# Antibody design review: flagellar protein FliT from Moritella

Target sequence: MIDLKAALMVDITALSEQAQVALLTEDFDNCDILLQQRQEFIEQLVNLTSPLAADTVAYLTQIITDDTGEINKLTTAKSALESQQMTTKRHAKSIDRYLAIKQF

Starting antibody Fv: VH: QVQLVQSGAEVKKPGASVKVSCKASGYTFTTYYIHWVRQAPGQGLEWMGYIRPLIGEAKYHQNFKDRVTMTRDTSISTAYMELSRLRSDDTAVYYCARAEKLYGLLTGFGYWGQGTTVTVSS VL: DIVMSQSPSSLSASVGDRVTITCKSSQSLYYSDIKKNVLAWYQQKPGKSPKLLIYWASTRASGVPDRFSGSGSGTDFTLTISSLQPEDFATYYCQQSYDDYTFGQGTKLEIK

The site spans FliT's N-terminus and neighboring helices. Heavy-chain CDR-H1 meets target Q37 and F41, CDR-H2 covers A7, D11 and L15, and CDR-H3 reaches from L4 to Q44. The light chain contacts target M1, I2, L4 and L48. Numbering is sequential along each chain. All structures and binding changes here are computed by a model, not measured.

## CDR-H1 and CDR-H2 on the target helices

Mutant 1 changes L to F at heavy-chain position 54, where leucine rests against target D11 and L15. The calculation disfavors it and yields no reliable pose. The ring may be too bulky for this spot.

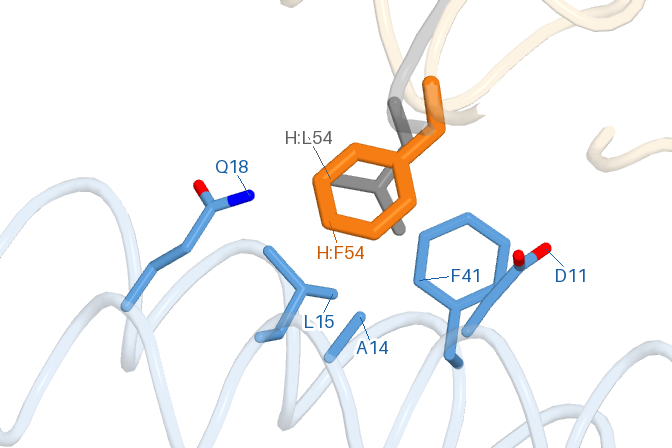
Heavy-chain L to F at 54 near target D11 and L15, with the old side chain gray, the new orange and the target blue. Dashes in these pictures mark polar contacts in a single prediction; some don't hold up in repeat predictions, and the text doesn't count them.

Mutant 2 changes T to Q at heavy-chain position 28, which contacts target Q37. It is predicted to be beneficial and becomes the parent sequence. Glutamine reaches target I33, probably through its greater length. Heavy-chain T31 and the L54 backbone gain hydrogen bonds to target Q37 and Q18, respectively, and heavy-chain L102 meets target F41.

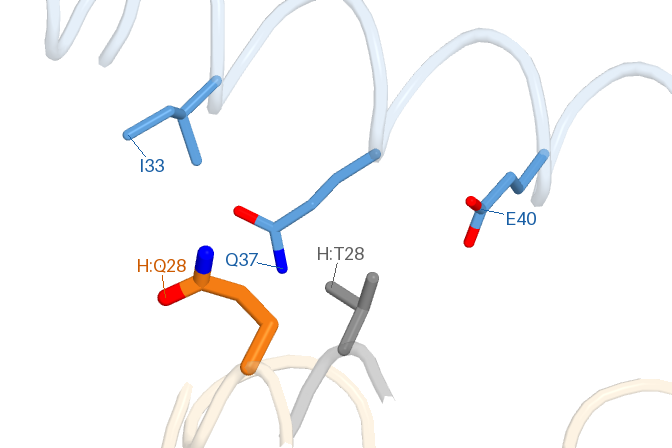
Heavy-chain T to Q at 28 near target I33 and Q37.

Mutant 3 combines T to Y at heavy-chain position 31 with S to R at light-chain position 97. The threonine hydrogen-bonds to target Q37 and touches F41; the serine grazes target I2. The pair is predicted to be neutral and is not kept. Tyrosine adds a hydrogen bond to target E40, perhaps offset by the loss of those to Q37 and Q18.

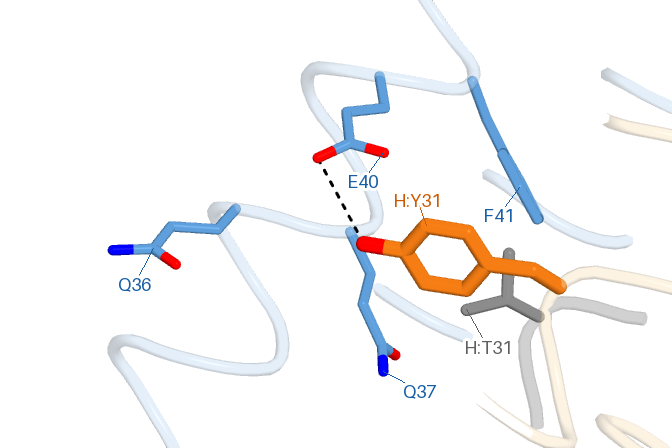
Heavy-chain T to Y at 31 near target Q37, E40 and F41.

## The target's N-terminus and Q37

Mutant 4 changes L to G at heavy-chain position 102, which lies against target E40 and F41, plus Y to L at light-chain position 98 and D to L at 99. Both light-chain residues contact target M1, and Y98 shares a backbone hydrogen bond with target I2. The set is disfavored, with no dependable pose to show which mutation is responsible.

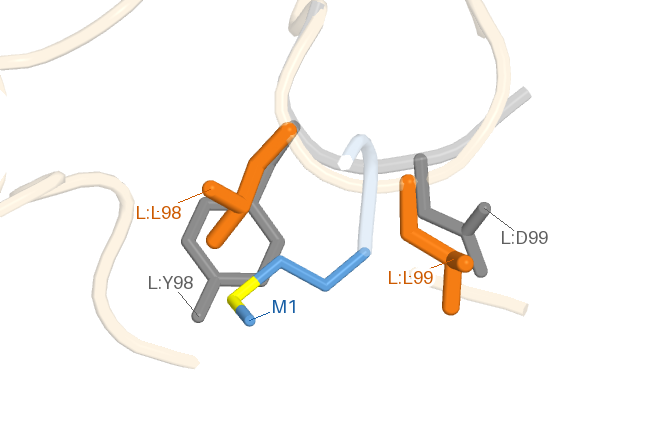
Light-chain Y to L at 98 and D to L at 99 near target M1, overlaid on the parent pose.

Mutant 5 changes T to V at heavy-chain position 30, a hydrogen-bond partner of target Q37, and L to I at heavy-chain 106, which skims target I2. It is predicted to be deleterious. Isoleucine meets target L4, but the three neighboring contacts gained in mutant 2 disappear. Valine also lacks the hydroxyl that bonded to Q37, a plausible cost.

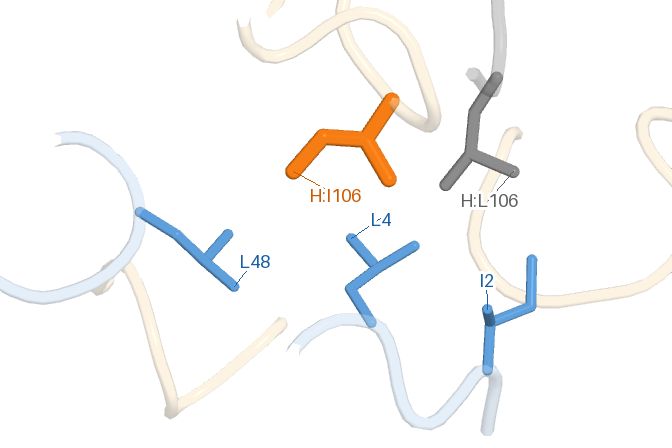
Heavy-chain L to I at 106 near target I2 and L4.

Mutant 6 pairs T to Q at heavy-chain position 31, on target Q37 and F41, with D to W at light-chain position 33, near the like-charged target D3. The calculation disfavors the pair, and its placement is uncertain. Any relief of charge repulsion is apparently outweighed.

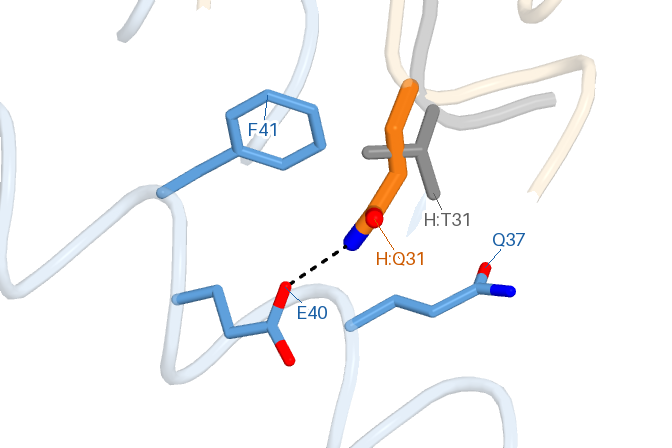
Heavy-chain T to Q at 31 near target Q37 and F41.

Mutant 7 repeats D to W at light-chain position 33 and adds Y to V at light-chain 98, the partner of target M1 and I2. It is strongly disfavored and has no reliable pose. Tryptophan may crowd the site, or valine may cover M1 poorly.

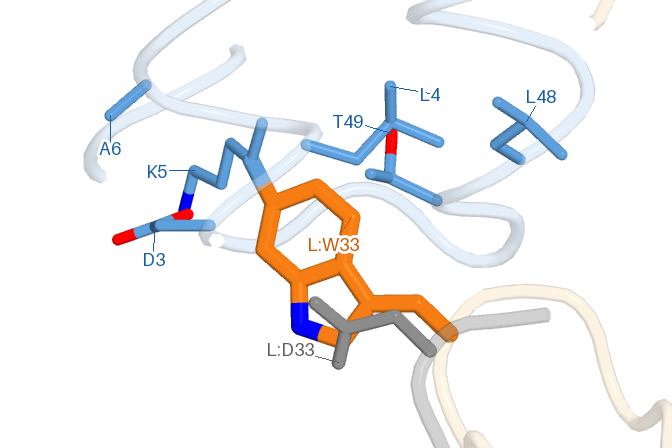
Light-chain D to W at 33 near target D3 and L48.

## Heavy-chain leucines 54 and 106

Mutant 8 changes Q to D at heavy-chain position 28, on target I33, and L to G at heavy-chain 54, on target D11, A14, L15 and Q18. It is predicted to be highly deleterious. No clear pose emerges, but both shorter residues probably give up packing.

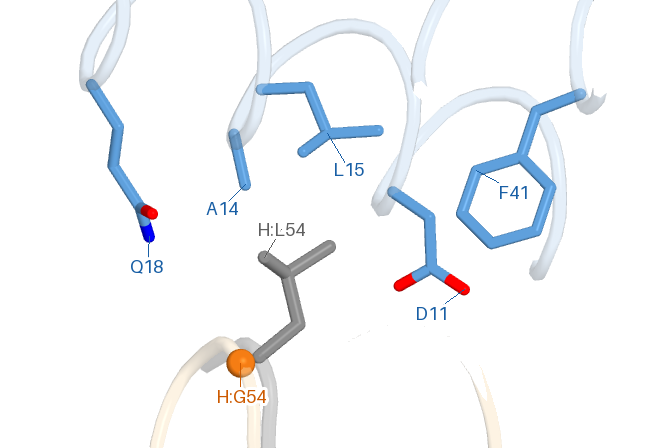
Heavy-chain L to G at 54 near target A14 and L15, overlaid on the parent pose.

Mutant 9 changes L to N at that same position 54 and L to R at heavy-chain 106, at the edge of target I2. The calculation strongly disfavors it and cannot place it reliably. Polar side chains likely suit these largely nonpolar patches poorly.

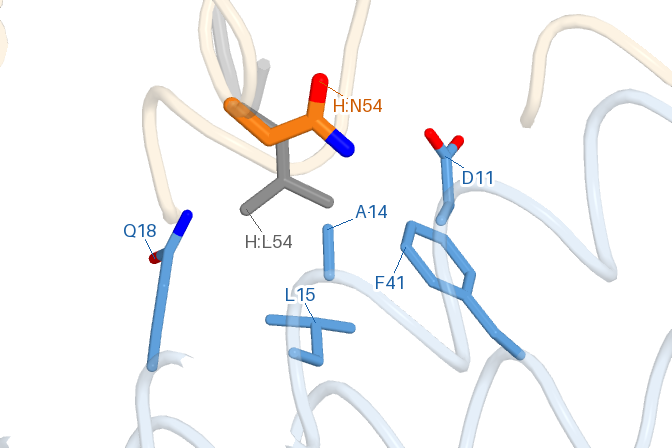
Heavy-chain L to N at 54 near target A14 and L15, overlaid on the parent pose.

Mutant 10 changes only L to D at heavy-chain position 106, which brushes target I2. It is predicted to be highly deleterious, leaving the pose unresolved. The faint original contact hardly explains this, though burying a charge near target I2 and L4 could.

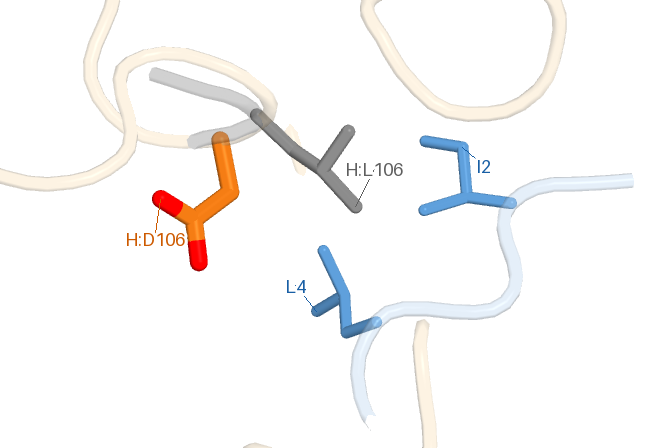
Heavy-chain L to D at 106 near target I2 and L4.

## Around target Q37 and D11

Mutant 11 changes Q to Y at heavy-chain position 28, against target I33, and T to L at heavy-chain 31, against target Q37 and F41. It is disfavored, without a trustworthy pose. Leucine cannot replace threonine's side-chain hydrogen bond, which may contribute.

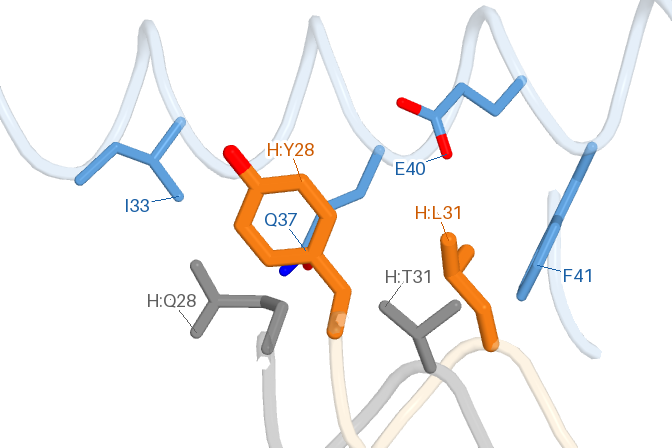
Heavy-chain Q to Y at 28 and T to L at 31 near target I33, Q37 and F41.

Mutant 12 changes R to K at heavy-chain position 52, L to Y at heavy-chain 105 and Y to E at light-chain 98. On the target, the arginine forms a salt bridge with D11 and bonds to the A7 backbone, the leucine touches L4, and the tyrosine holds M1 and I2. The calculation strongly disfavors the set, and no pose is convincing. Lysine keeps the charge but may not bridge both partners; the other mutations could matter as much.

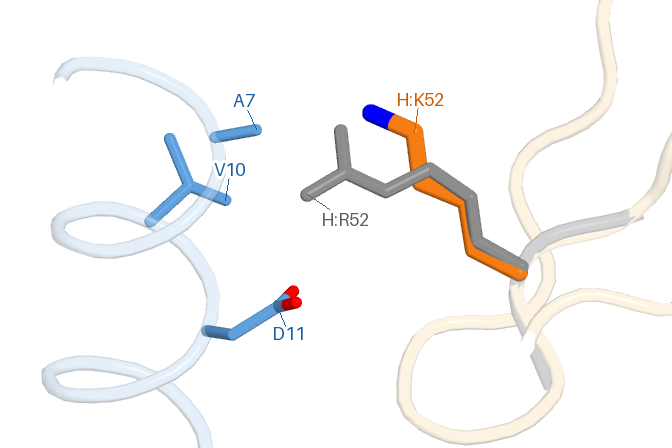
Heavy-chain R to K at 52 near target A7 and D11, overlaid on the parent pose.

Mutant 13 changes T to R at heavy-chain position 31, on target Q37 and F41, and I to L at light-chain position 34, on target L48. Favored by the calculation, it becomes the parent sequence. Arginine stays against target Q37 and forms a salt bridge with E40, while leucine spans target L4 and L48. Either gain could account for the result.

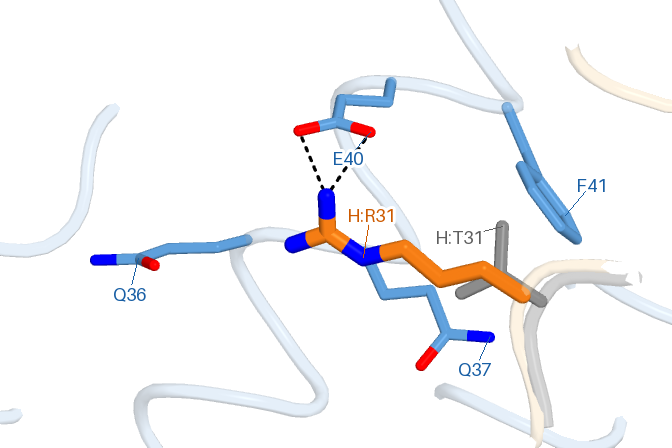
Heavy-chain T to R at 31 near target Q37 and E40.

Mutant 14 changes I to V at heavy-chain position 55, in glancing contact with target V10, D11 and A14. It is predicted to be neutral, so the parent sequence stays. Valine sits just as loosely, suggesting that the lost methyl group matters little. Heavy-chain Y103 gains contacts with target A7, D11 and F41 without net benefit.

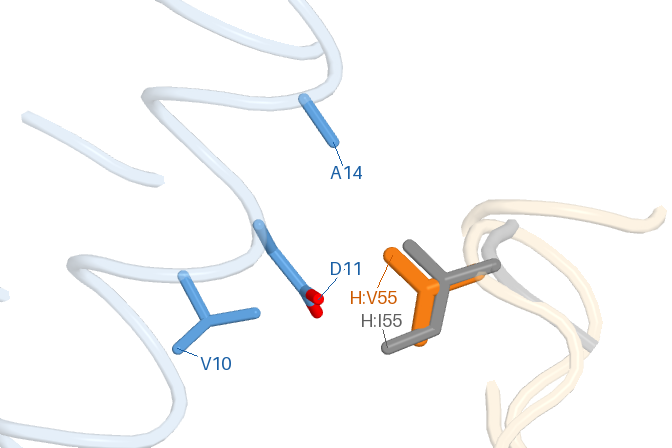
Heavy-chain I to V at 55 near target V10, D11 and A14.

## CDR-H3 and its neighbors

Mutant 15 changes G to N at heavy-chain position 104 and K to G at light-chain position 35, neither in consistent contact with the target. It is predicted to be beneficial, and both mutations carry forward. Asparagine only grazes target F41 and glycine stays clear, so direct contacts explain little. A new hydrogen bond from light-chain D99 to the target M1 backbone suggests an indirect loop adjustment.

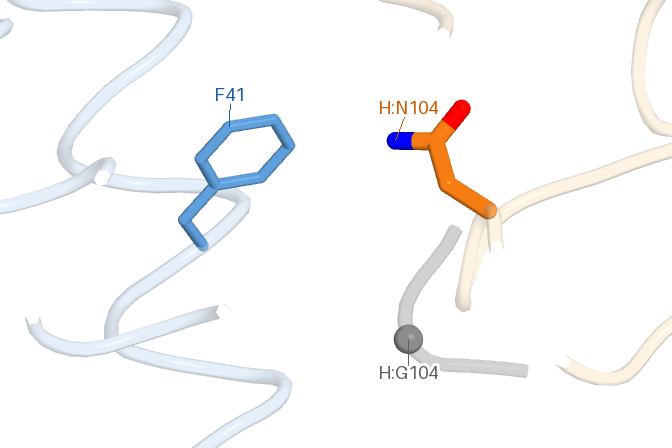
Heavy-chain G to N at 104 near target F41, with the old binder overlaid on the new pose.

Mutant 16 changes I to F at heavy-chain position 55, which skims target V10 and A14, and L to V at heavy-chain 106, now packed against target I2 and L4. It is strongly disfavored, with no settled pose. The ring may crowd the helix, or valine may fall short of its partners.

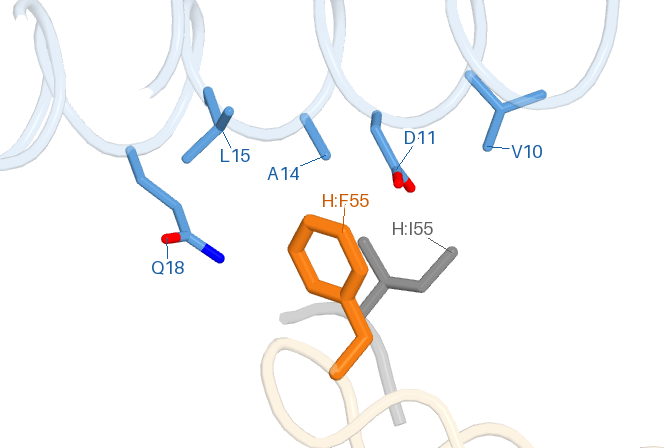
Heavy-chain I to F at 55 near target V10 and A14.

Mutant 17 changes E to D at heavy-chain position 100, L to G at 102 and Y to L at 103. The glutamate has no lasting target contact, the leucine touches target Q44, and the tyrosine contacts target L4, Q44 and L48, with a backbone hydrogen bond to Q44. The calculation favors the set, and it is kept. Heavy-chain G102 now supplies the backbone bond, L103 rests on target Q44, and the aspartate stays clear. Heavy-chain Q28, R31 and Y33 gain packing against target I33, F41 and D11, respectively, while heavy-chain L54 leaves D11. A less bulky loop may let its neighbors settle closer, though no single mutation can be credited.

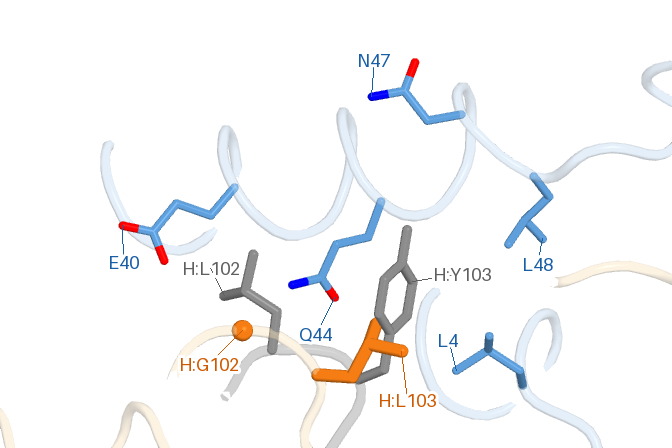
Heavy-chain L to G at 102 and Y to L at 103 near target Q44 and L48.

## The whole interface

Mutant 17 is the best design overall, predicted to bind far better than the start: VH: QVQLVQSGAEVKKPGASVKVSCKASGYQFTRYYIHWVRQAPGQGLEWMGYIRPLIGEAKYHQNFKDRVTMTRDTSISTAYMELSRLRSDDTAVYYCARADKGLNLLTGFGYWGQGTTVTVSS VL: DIVMSQSPSSLSASVGDRVTITCKSSQSLYYSDLGKNVLAWYQQKPGKSPKLLIYWASTRASGVPDRFSGSGSGTDFTLTISSLQPEDFATYYCQQSYDDYTFGQGTKLEIK

It carries heavy-chain Q28, R31, D100, G102, L103 and N104 with light-chain L34 and G35, and its interface is modelled with confidence.

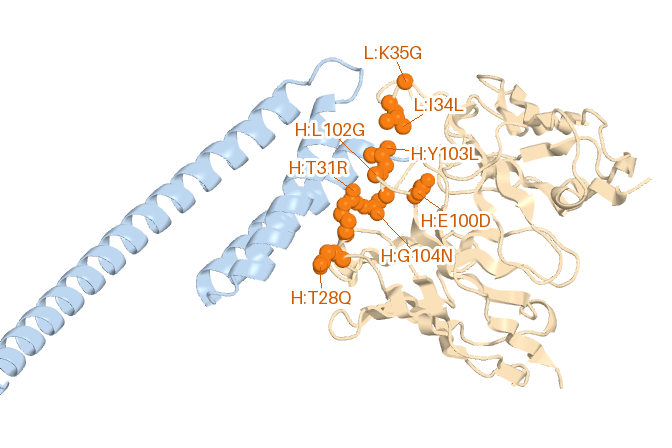
The final complex, with the target pale blue, the binder pale orange and side chains that differ from the start as orange spheres.

Along the helices, the predictions favor heavy-chain arginines at 31 and 52 facing target E40 and D11, supported by a hydrogen bond from heavy-chain Y33 to D11. They also favor heavy-chain Q28 reaching target I33, heavy-chain L54 against target A14, L15 and Q18, and a CDR-H3 backbone that can bond to target Q44.

At the N-terminus, they favor nonpolar cover and hydrogen bonds to the target backbone. Heavy-chain L105 and L106 cover the target I2 and L4 patch, while light-chain Y31, Y98, D99 and Y101 together engage target M1, I2 and L4.

Single mutations argue against aspartate at heavy-chain 106 and phenylalanine at heavy-chain 54. Every other replacement of those leucines, every replacement of light-chain Y98, and tryptophan at light-chain 33 is also disfavored, though tested only in combination. The predictions therefore favor preserving those residues while varying heavy-chain 31 and the middle of CDR-H3.